Nanobody binder to a Bacillaceae TlpA family disulfide reductase

The target is a TlpA family protein disulfide reductase from Bacillaceae, possibly one domain of the full protein. Proteins of this family have a thioredoxin-like fold and handle disulfide chemistry.

Target sequence: MIRRSVLLGMVAVFALITWGFYEYISNENVLNAGEKNQENEESVPAAASSGEIGLEKGDKAPNFTLENLKGEQVSLSDFRGKKVLLNFWATWCPPCKEEMPEMEEFYEKNGAKMEIIAVNLTMFEHDQANVAPFIKEYGLTFPVLLDKEGEQAKVYQAITIPTSYIVDEKGIIQQKIVGPMTYEMMEKIIQN

The binder is a nanobody, numbered sequentially along the chain shown rather than by an antibody scheme.

Starting design: QVQLVESGGGLVQAGGSLRLSCAASRRTVKFVSMAWFRQAPGKEREFVAKITFASGSTTYGDSVKGRFTISRDNAEYLVYLQMDSLKPEDTAVYYCAADVVYSVSNSESAFDYWGQGTQVTVSS

Structures and outcomes on this page are computed, not measured, so experiments could disagree with them.

In the starting model all three CDRs touch the target. In CDR1, K30 forms salt bridges with target E104 and E108, its side chain hydrogen-bonds to the backbone of G139, and it packs against T141, as does V32. In CDR2, A54 rests on target Y107 and shares a backbone-to-backbone hydrogen bond with A112. CDR3 covers the K70 to E72 stretch: V101 packs on L69 and K70, S103 on K70, and V104 on E72. The S103 side chain hydrogen-bonds to E72, the backbones of V104 and S105 also bond to E72, and the backbone of A110 bonds to K70. Y102 packs on P143. Each mutant below is compared with the parent sequence, meaning the best design so far.

1. The first mutant carries S103N. In the parent sequence, S103 sits in CDR3, where its side chain hydrogen-bonds to target E72 and packs on K70. The mutation is predicted to be strongly harmful, and the parent sequence stays. N103 still packs on K70 but loses the bond to E72, while binder D112 gains a salt bridge with K70. Asparagine is larger than serine, and may fit less well beside E72.

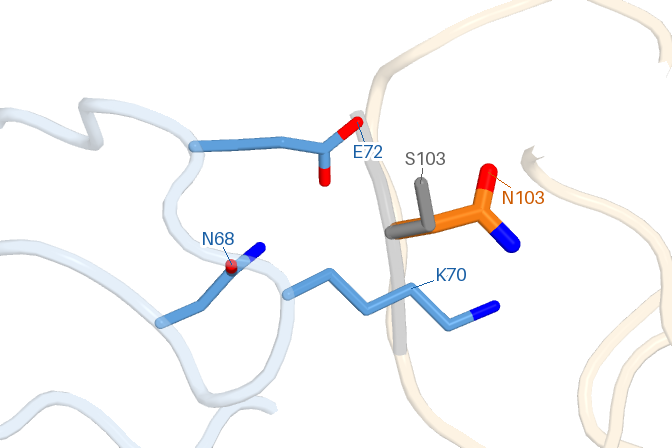
S103N beside target residues N68, K70 and E72, with the old side chain in gray, the new one in orange and the target's residues in blue. Throughout, dashed lines are the polar contacts of just the one model drawn; the text goes by what most predictions agree on, which may be fewer bonds.

2. This mutant has S103D, at the same CDR3 serine that bonds to target E72 and packs on K70. It too is predicted to be strongly harmful, so the parent sequence is unchanged. The model gives no reliable placement for D103, so there are no new contacts to read. A likely reason is charge: aspartate brings a negative group towards E72, which is also negative.

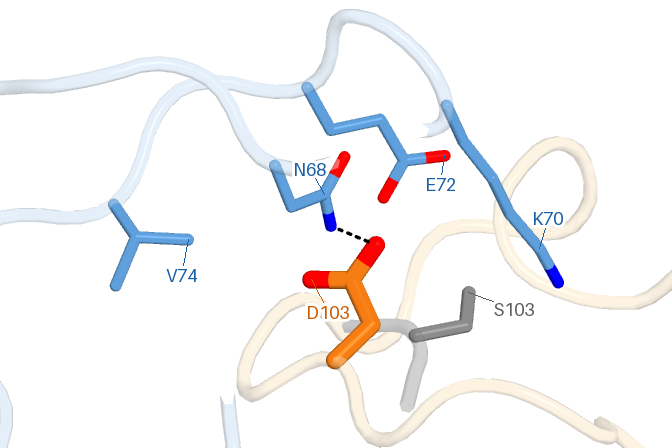
S103D with target residues N68, K70, E72 and V74.

3. Here the mutation is A54T, in CDR2. A54 packs on target Y107 and shares a backbone-to-backbone hydrogen bond with A112. A strongly harmful effect is predicted, and the parent sequence is kept. T54 still packs on Y107, but the bond with A112 is gone. Threonine's extra bulk may be hard to fit against the helix that carries these two residues.

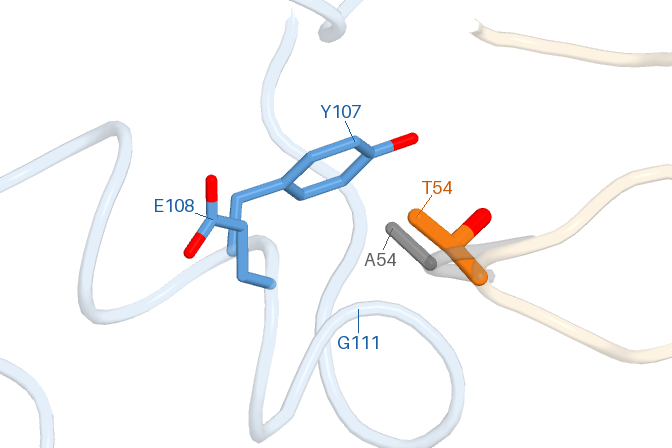
A54T with target residues Y107, E108 and G111.

4. This mutant combines K30Y in CDR1 with Y102K in CDR3. K30 makes salt bridges with target E104 and E108, bonds through its side chain to the G139 backbone and packs on T141; Y102 packs on P143. Together the two mutations are predicted to be strongly harmful, and neither is carried forward. Neither new residue has a dependable modelled position. Losing the positive charge opposite two glutamates may contribute, but the pair cannot be separated.

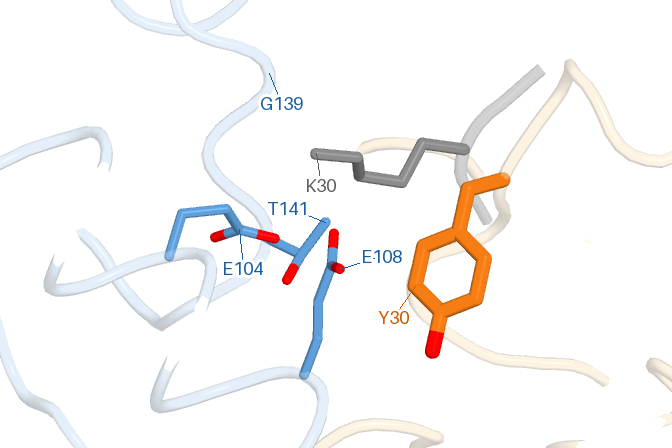
K30Y laid onto the earlier design's pose, near target residues E104, E108, G139 and T141.

5. The mutations are S55V in CDR2 and Y102V in CDR3. S55 makes only slight contact with target K82, Y107, G111, A112 and E115, while Y102 packs on P143. The pair is predicted to be strongly harmful, leaving the parent sequence in place. V55 packs on Y107, G111 and A112. V102 packs on F142 and P143, and its backbone bonds to N68. K30 also packs on G139 and D112 forms a salt bridge with K70, though A54 loses its backbone bond with A112. With more contacts gained than lost, the model does not explain the result.

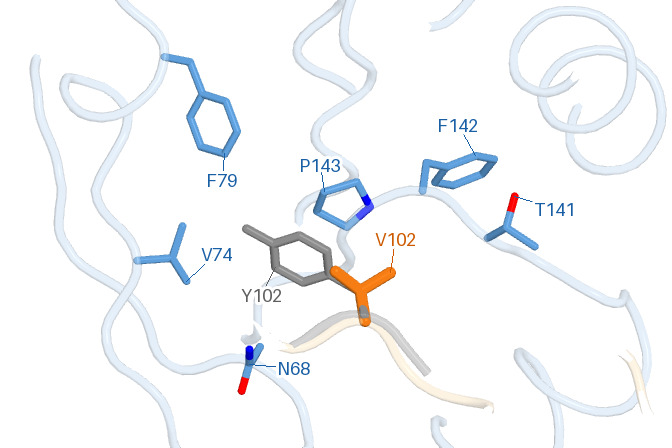
Y102V with target residues N68, V74, F79, T141, F142 and P143.

6. A54P changes the CDR2 alanine that packs on target Y107 and shares a backbone bond with A112. This mutation is predicted to be harmful, plainly though not drastically, and the parent sequence remains. P54 packs on Y107 and also reaches E108, but the bond with A112 is lost. Proline is bulkier than alanine, and the added size may again be poorly tolerated here.

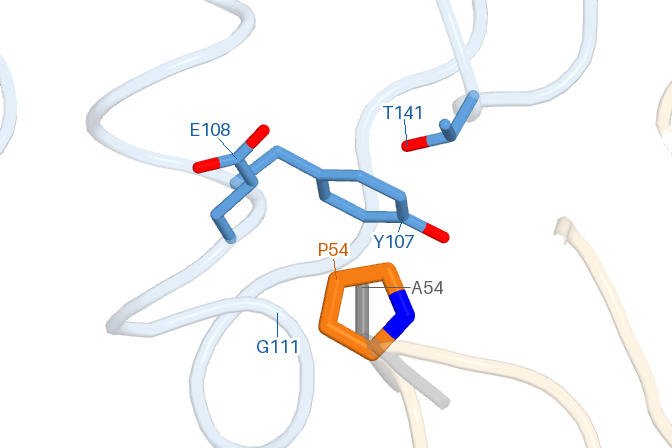
A54P with target residues Y107, E108, G111 and T141.

7. This mutant pairs A54G with Y102L. A54 packs on target Y107 and bonds backbone to backbone with A112; Y102 packs on P143. Strong harm is predicted for the pair, so the parent sequence does not change. G54 only grazes Y107, G111 and A112, while L102 still packs on P143. Elsewhere, K30 packs on G139, D99 forms a salt bridge with K70, and the V101 backbone bonds to K70. Glycine has no side chain to rest on Y107, which may be part of the cause, but the two mutations were not tested apart.

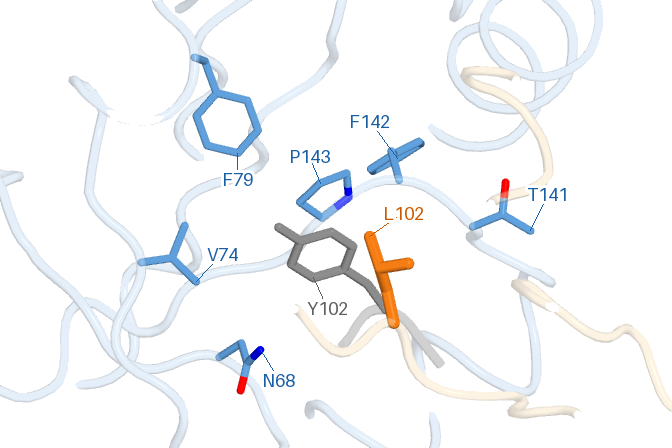
Y102L with target residues N68, V74, F79, T141, F142 and P143.

8. V32T in CDR1 is combined with Y102L in CDR3. V32 packs on target T141, and Y102 packs on P143. As a pair they are predicted to be strongly harmful, and the parent sequence carries on. Neither T32 nor L102 can be placed with confidence, so the contacts offer no explanation. Threonine is more polar than valine and leucine lacks tyrosine's ring; either difference could matter.

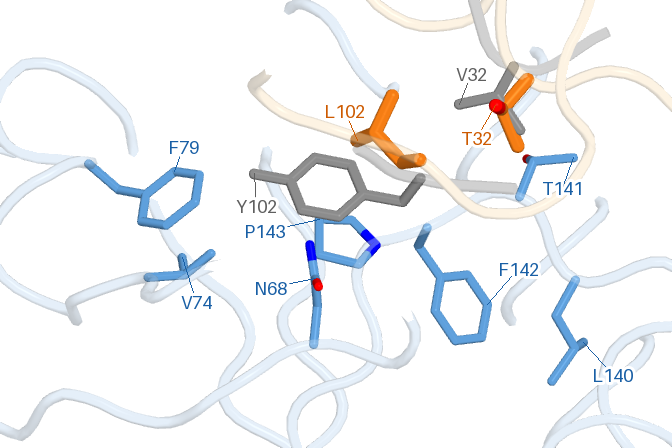
V32T and Y102L with target residues N68, V74, F79, L140, T141, F142 and P143.

9. S103F replaces the CDR3 serine whose side chain bonds to target E72 and packs on K70. The mutation is predicted to be strongly harmful and is not adopted. F103 packs on K70 but has no bond to E72. D99 gains a salt bridge with K70, and V101 no longer packs on L69. Phenylalanine's side chain has no polar group to offer E72, which probably counts against it.

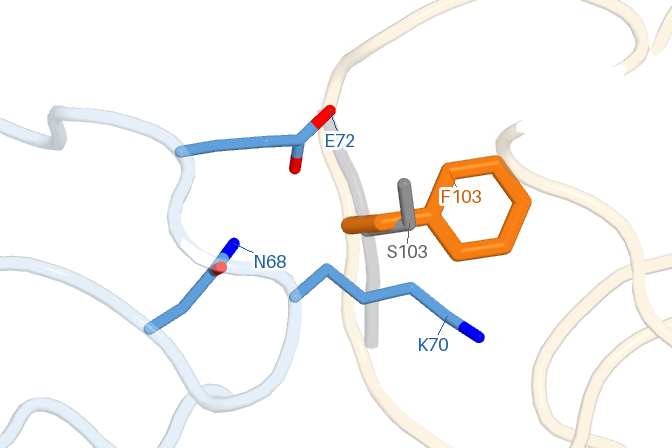
S103F with target residues N68, K70 and E72.

10. S55D is a CDR2 mutation. S55 lies close to target K82, Y107, G111, A112 and E115 but makes only slight contact with them. On its own, the change is predicted to be harmless, with no clear gain, and the parent sequence keeps S55. D55 forms a salt bridge with K82 and packs on A112, yet it also sits near the like-charged E115. K30 now packs on E104 and G139, but loses its salt bridge with E104, its side-chain bond to the G139 backbone and its packing on T141. The gains and losses may roughly cancel.

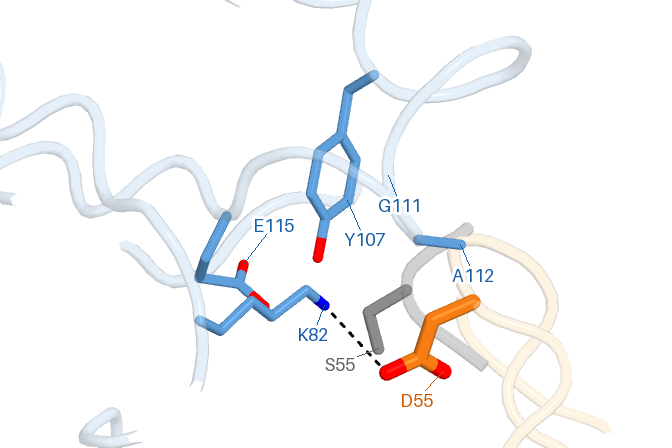
S55D with target residues K82, Y107, G111, A112 and E115.

11. This mutant carries V32L in CDR1 and Y102R in CDR3. V32 packs on target T141 and Y102 on P143. The combination is predicted to be strongly harmful, and the parent sequence stays as it is. The model does not settle on a position for either new side chain. Arginine puts a charge where an aromatic ring had packed on proline, a possible reason, though V32L may share the blame.

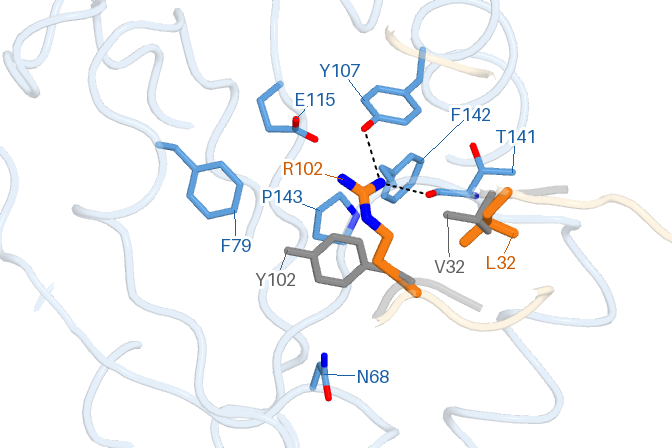
V32L and Y102R with target residues N68, F79, Y107, E115, T141, F142 and P143.

12. S55D is combined here with V101Y in CDR3. S55 makes only slight contact around target K82 and A112, while V101 packs on L69 and K70. The double mutant is predicted to be helpful and becomes the new parent sequence. D55 forms a salt bridge with K82 and packs on A112. Y101 packs on L69, K70, A132 and I135, and its side chain bonds to the A132 backbone. K30 packs on E104 and G139 but loses its bond to the G139 backbone. The Y102 backbone bonds to N68, S103 stops packing on K70, and A110 loses its backbone bond to K70. Since S55D alone looks harmless, the benefit probably depends on the larger aromatic residue at 101, with or without help from D55.

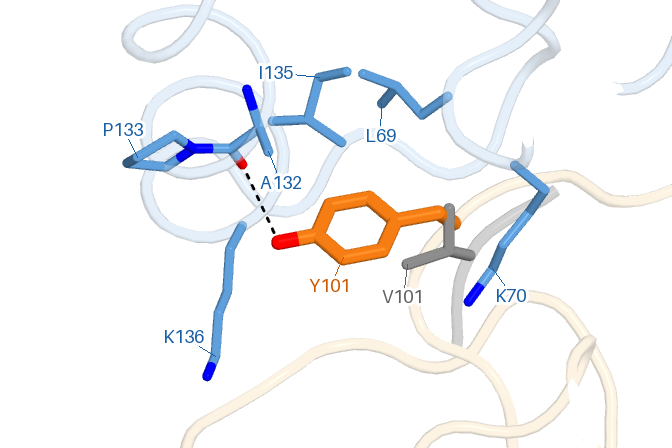
V101Y with target residues L69, K70, A132, P133, I135 and K136.

13. A54S is made in the new parent sequence, where A54 packs on target Y107. It is predicted to be harmless, neither better nor worse to any clear degree, and A54 is retained. S54 packs on Y107 just as alanine does. Serine is only slightly larger than alanine, which may be why the site accepts it.

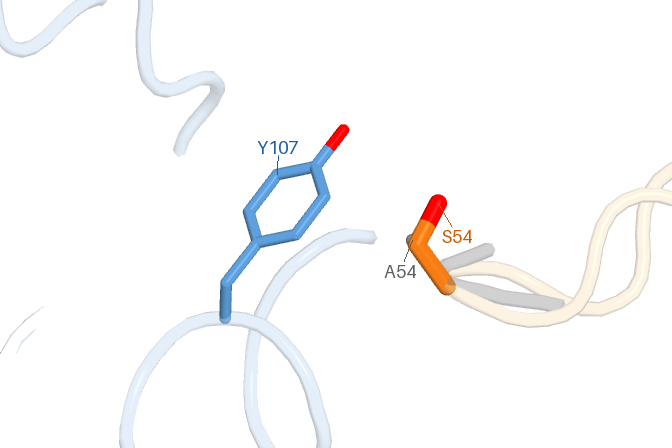
A54S with target residue Y107.

14. The mutation is D99N, in CDR3. D99 has no steady contact with the target in the parent sequence. The change is predicted to be helpful, and N99 joins the parent sequence. N99 has no steady target contact either. Nearby, the S109 backbone gains a bond to K70, while Y101 stops packing on K70. These small shifts do not clearly explain the benefit. Asparagine is close to aspartate in size but uncharged, so the removed charge may matter indirectly.

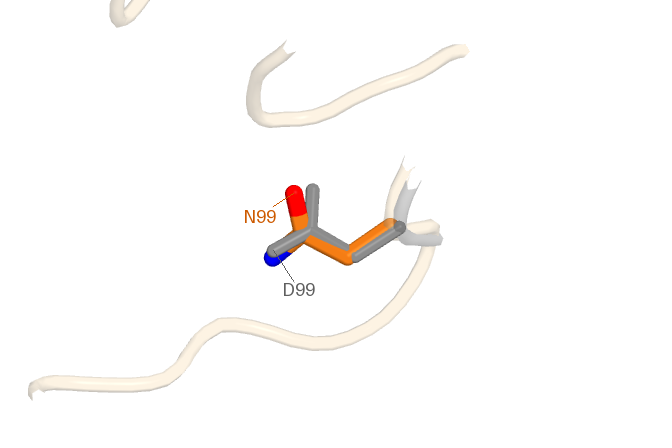
D99N, with no target residue close enough to be drawn.

15. Y101N and S105R are both in CDR3. Y101 packs on target L69, A132 and I135 and bonds through its side chain to the A132 backbone; S105 bonds to E72 through both backbone and side chain. The pair is predicted to be strongly harmful, so the parent sequence is kept. N101 only grazes L69, K70 and I135. R105 keeps the backbone bond to E72, packs on it and adds a salt bridge. K30 packs on T141, S103 packs on K70, and D55 lies near the like-charged E115. The S109 backbone bond to K70 and the Y113 bond to K136 are lost. Small, polar asparagine probably covers L69 and I135 poorly, but S105R cannot be cleared.

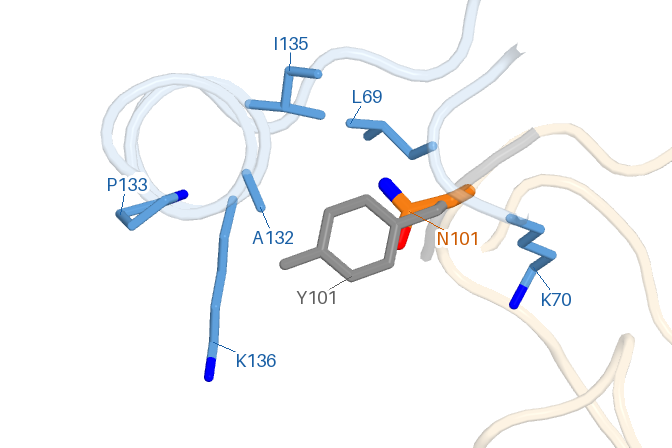
Y101N with target residues L69, K70, A132, P133, I135 and K136.

16. Y101V changes the CDR3 tyrosine that packs on target L69, A132 and I135 and bonds to the A132 backbone. By itself it is predicted to be harmful, and Y101 remains. V101 packs only on L69 and K70. A54 regains its backbone bond with A112, but the backbone bonds from Y102 to N68 and from S109 to K70 disappear, as does the Y113 bond to K136. Valine is smaller than tyrosine and has no hydroxyl, which fits the loss of contact with A132 and I135.

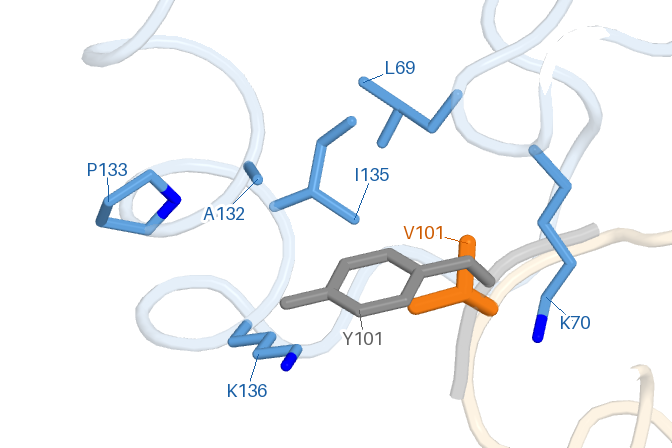
Y101V with target residues L69, K70, A132, P133, I135 and K136.

The overall best is therefore the parent sequence after D99N, which carries S55D, D99N and V101Y. It is predicted to be far better than the starting design.

Final design: QVQLVESGGGLVQAGGSLRLSCAASRRTVKFVSMAWFRQAPGKEREFVAKITFADGSTTYGDSVKGRFTISRDNAEYLVYLQMDSLKPEDTAVYYCAANVYYSVSNSESAFDYWGQGTQVTVSS

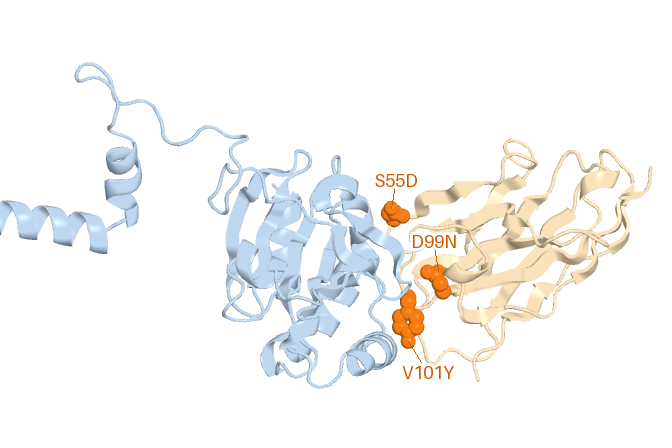
The whole final complex, with the target in pale blue, the binder in pale orange and the side chains that differ from the start as orange spheres.

What this target wants from a binder, as far as the predictions go, starts with CDR3. At 101 they favor a large aromatic residue that can cover L69, A132 and I135; valine alone is worse, and asparagine fails alongside S105R. At 103 they favor a small serine bonded to E72, since asparagine, aspartate and phenylalanine are each strongly harmful alone. The backbones of V104 and S105 bond to E72 as well.

In CDR2, position 54 should stay small against Y107: serine is harmless, while threonine and proline are harmful. Glycine was tried only with Y102L, so its own effect is unknown. At 55, an acid can pair with K82 and is at least harmless.

In CDR1, the final model keeps K30 in a salt bridge with E108 and V32 packed on T141. Keeping a positive charge and a greasy side chain there is sensible, but replacements were tested only in pairs. The same doubt covers Y102 beside P143: every mutant that changes it is strongly harmful, yet each carries a second mutation. Finally, D99N suggests that removing a charge without a steady partner can help, even when the contacts do not show why.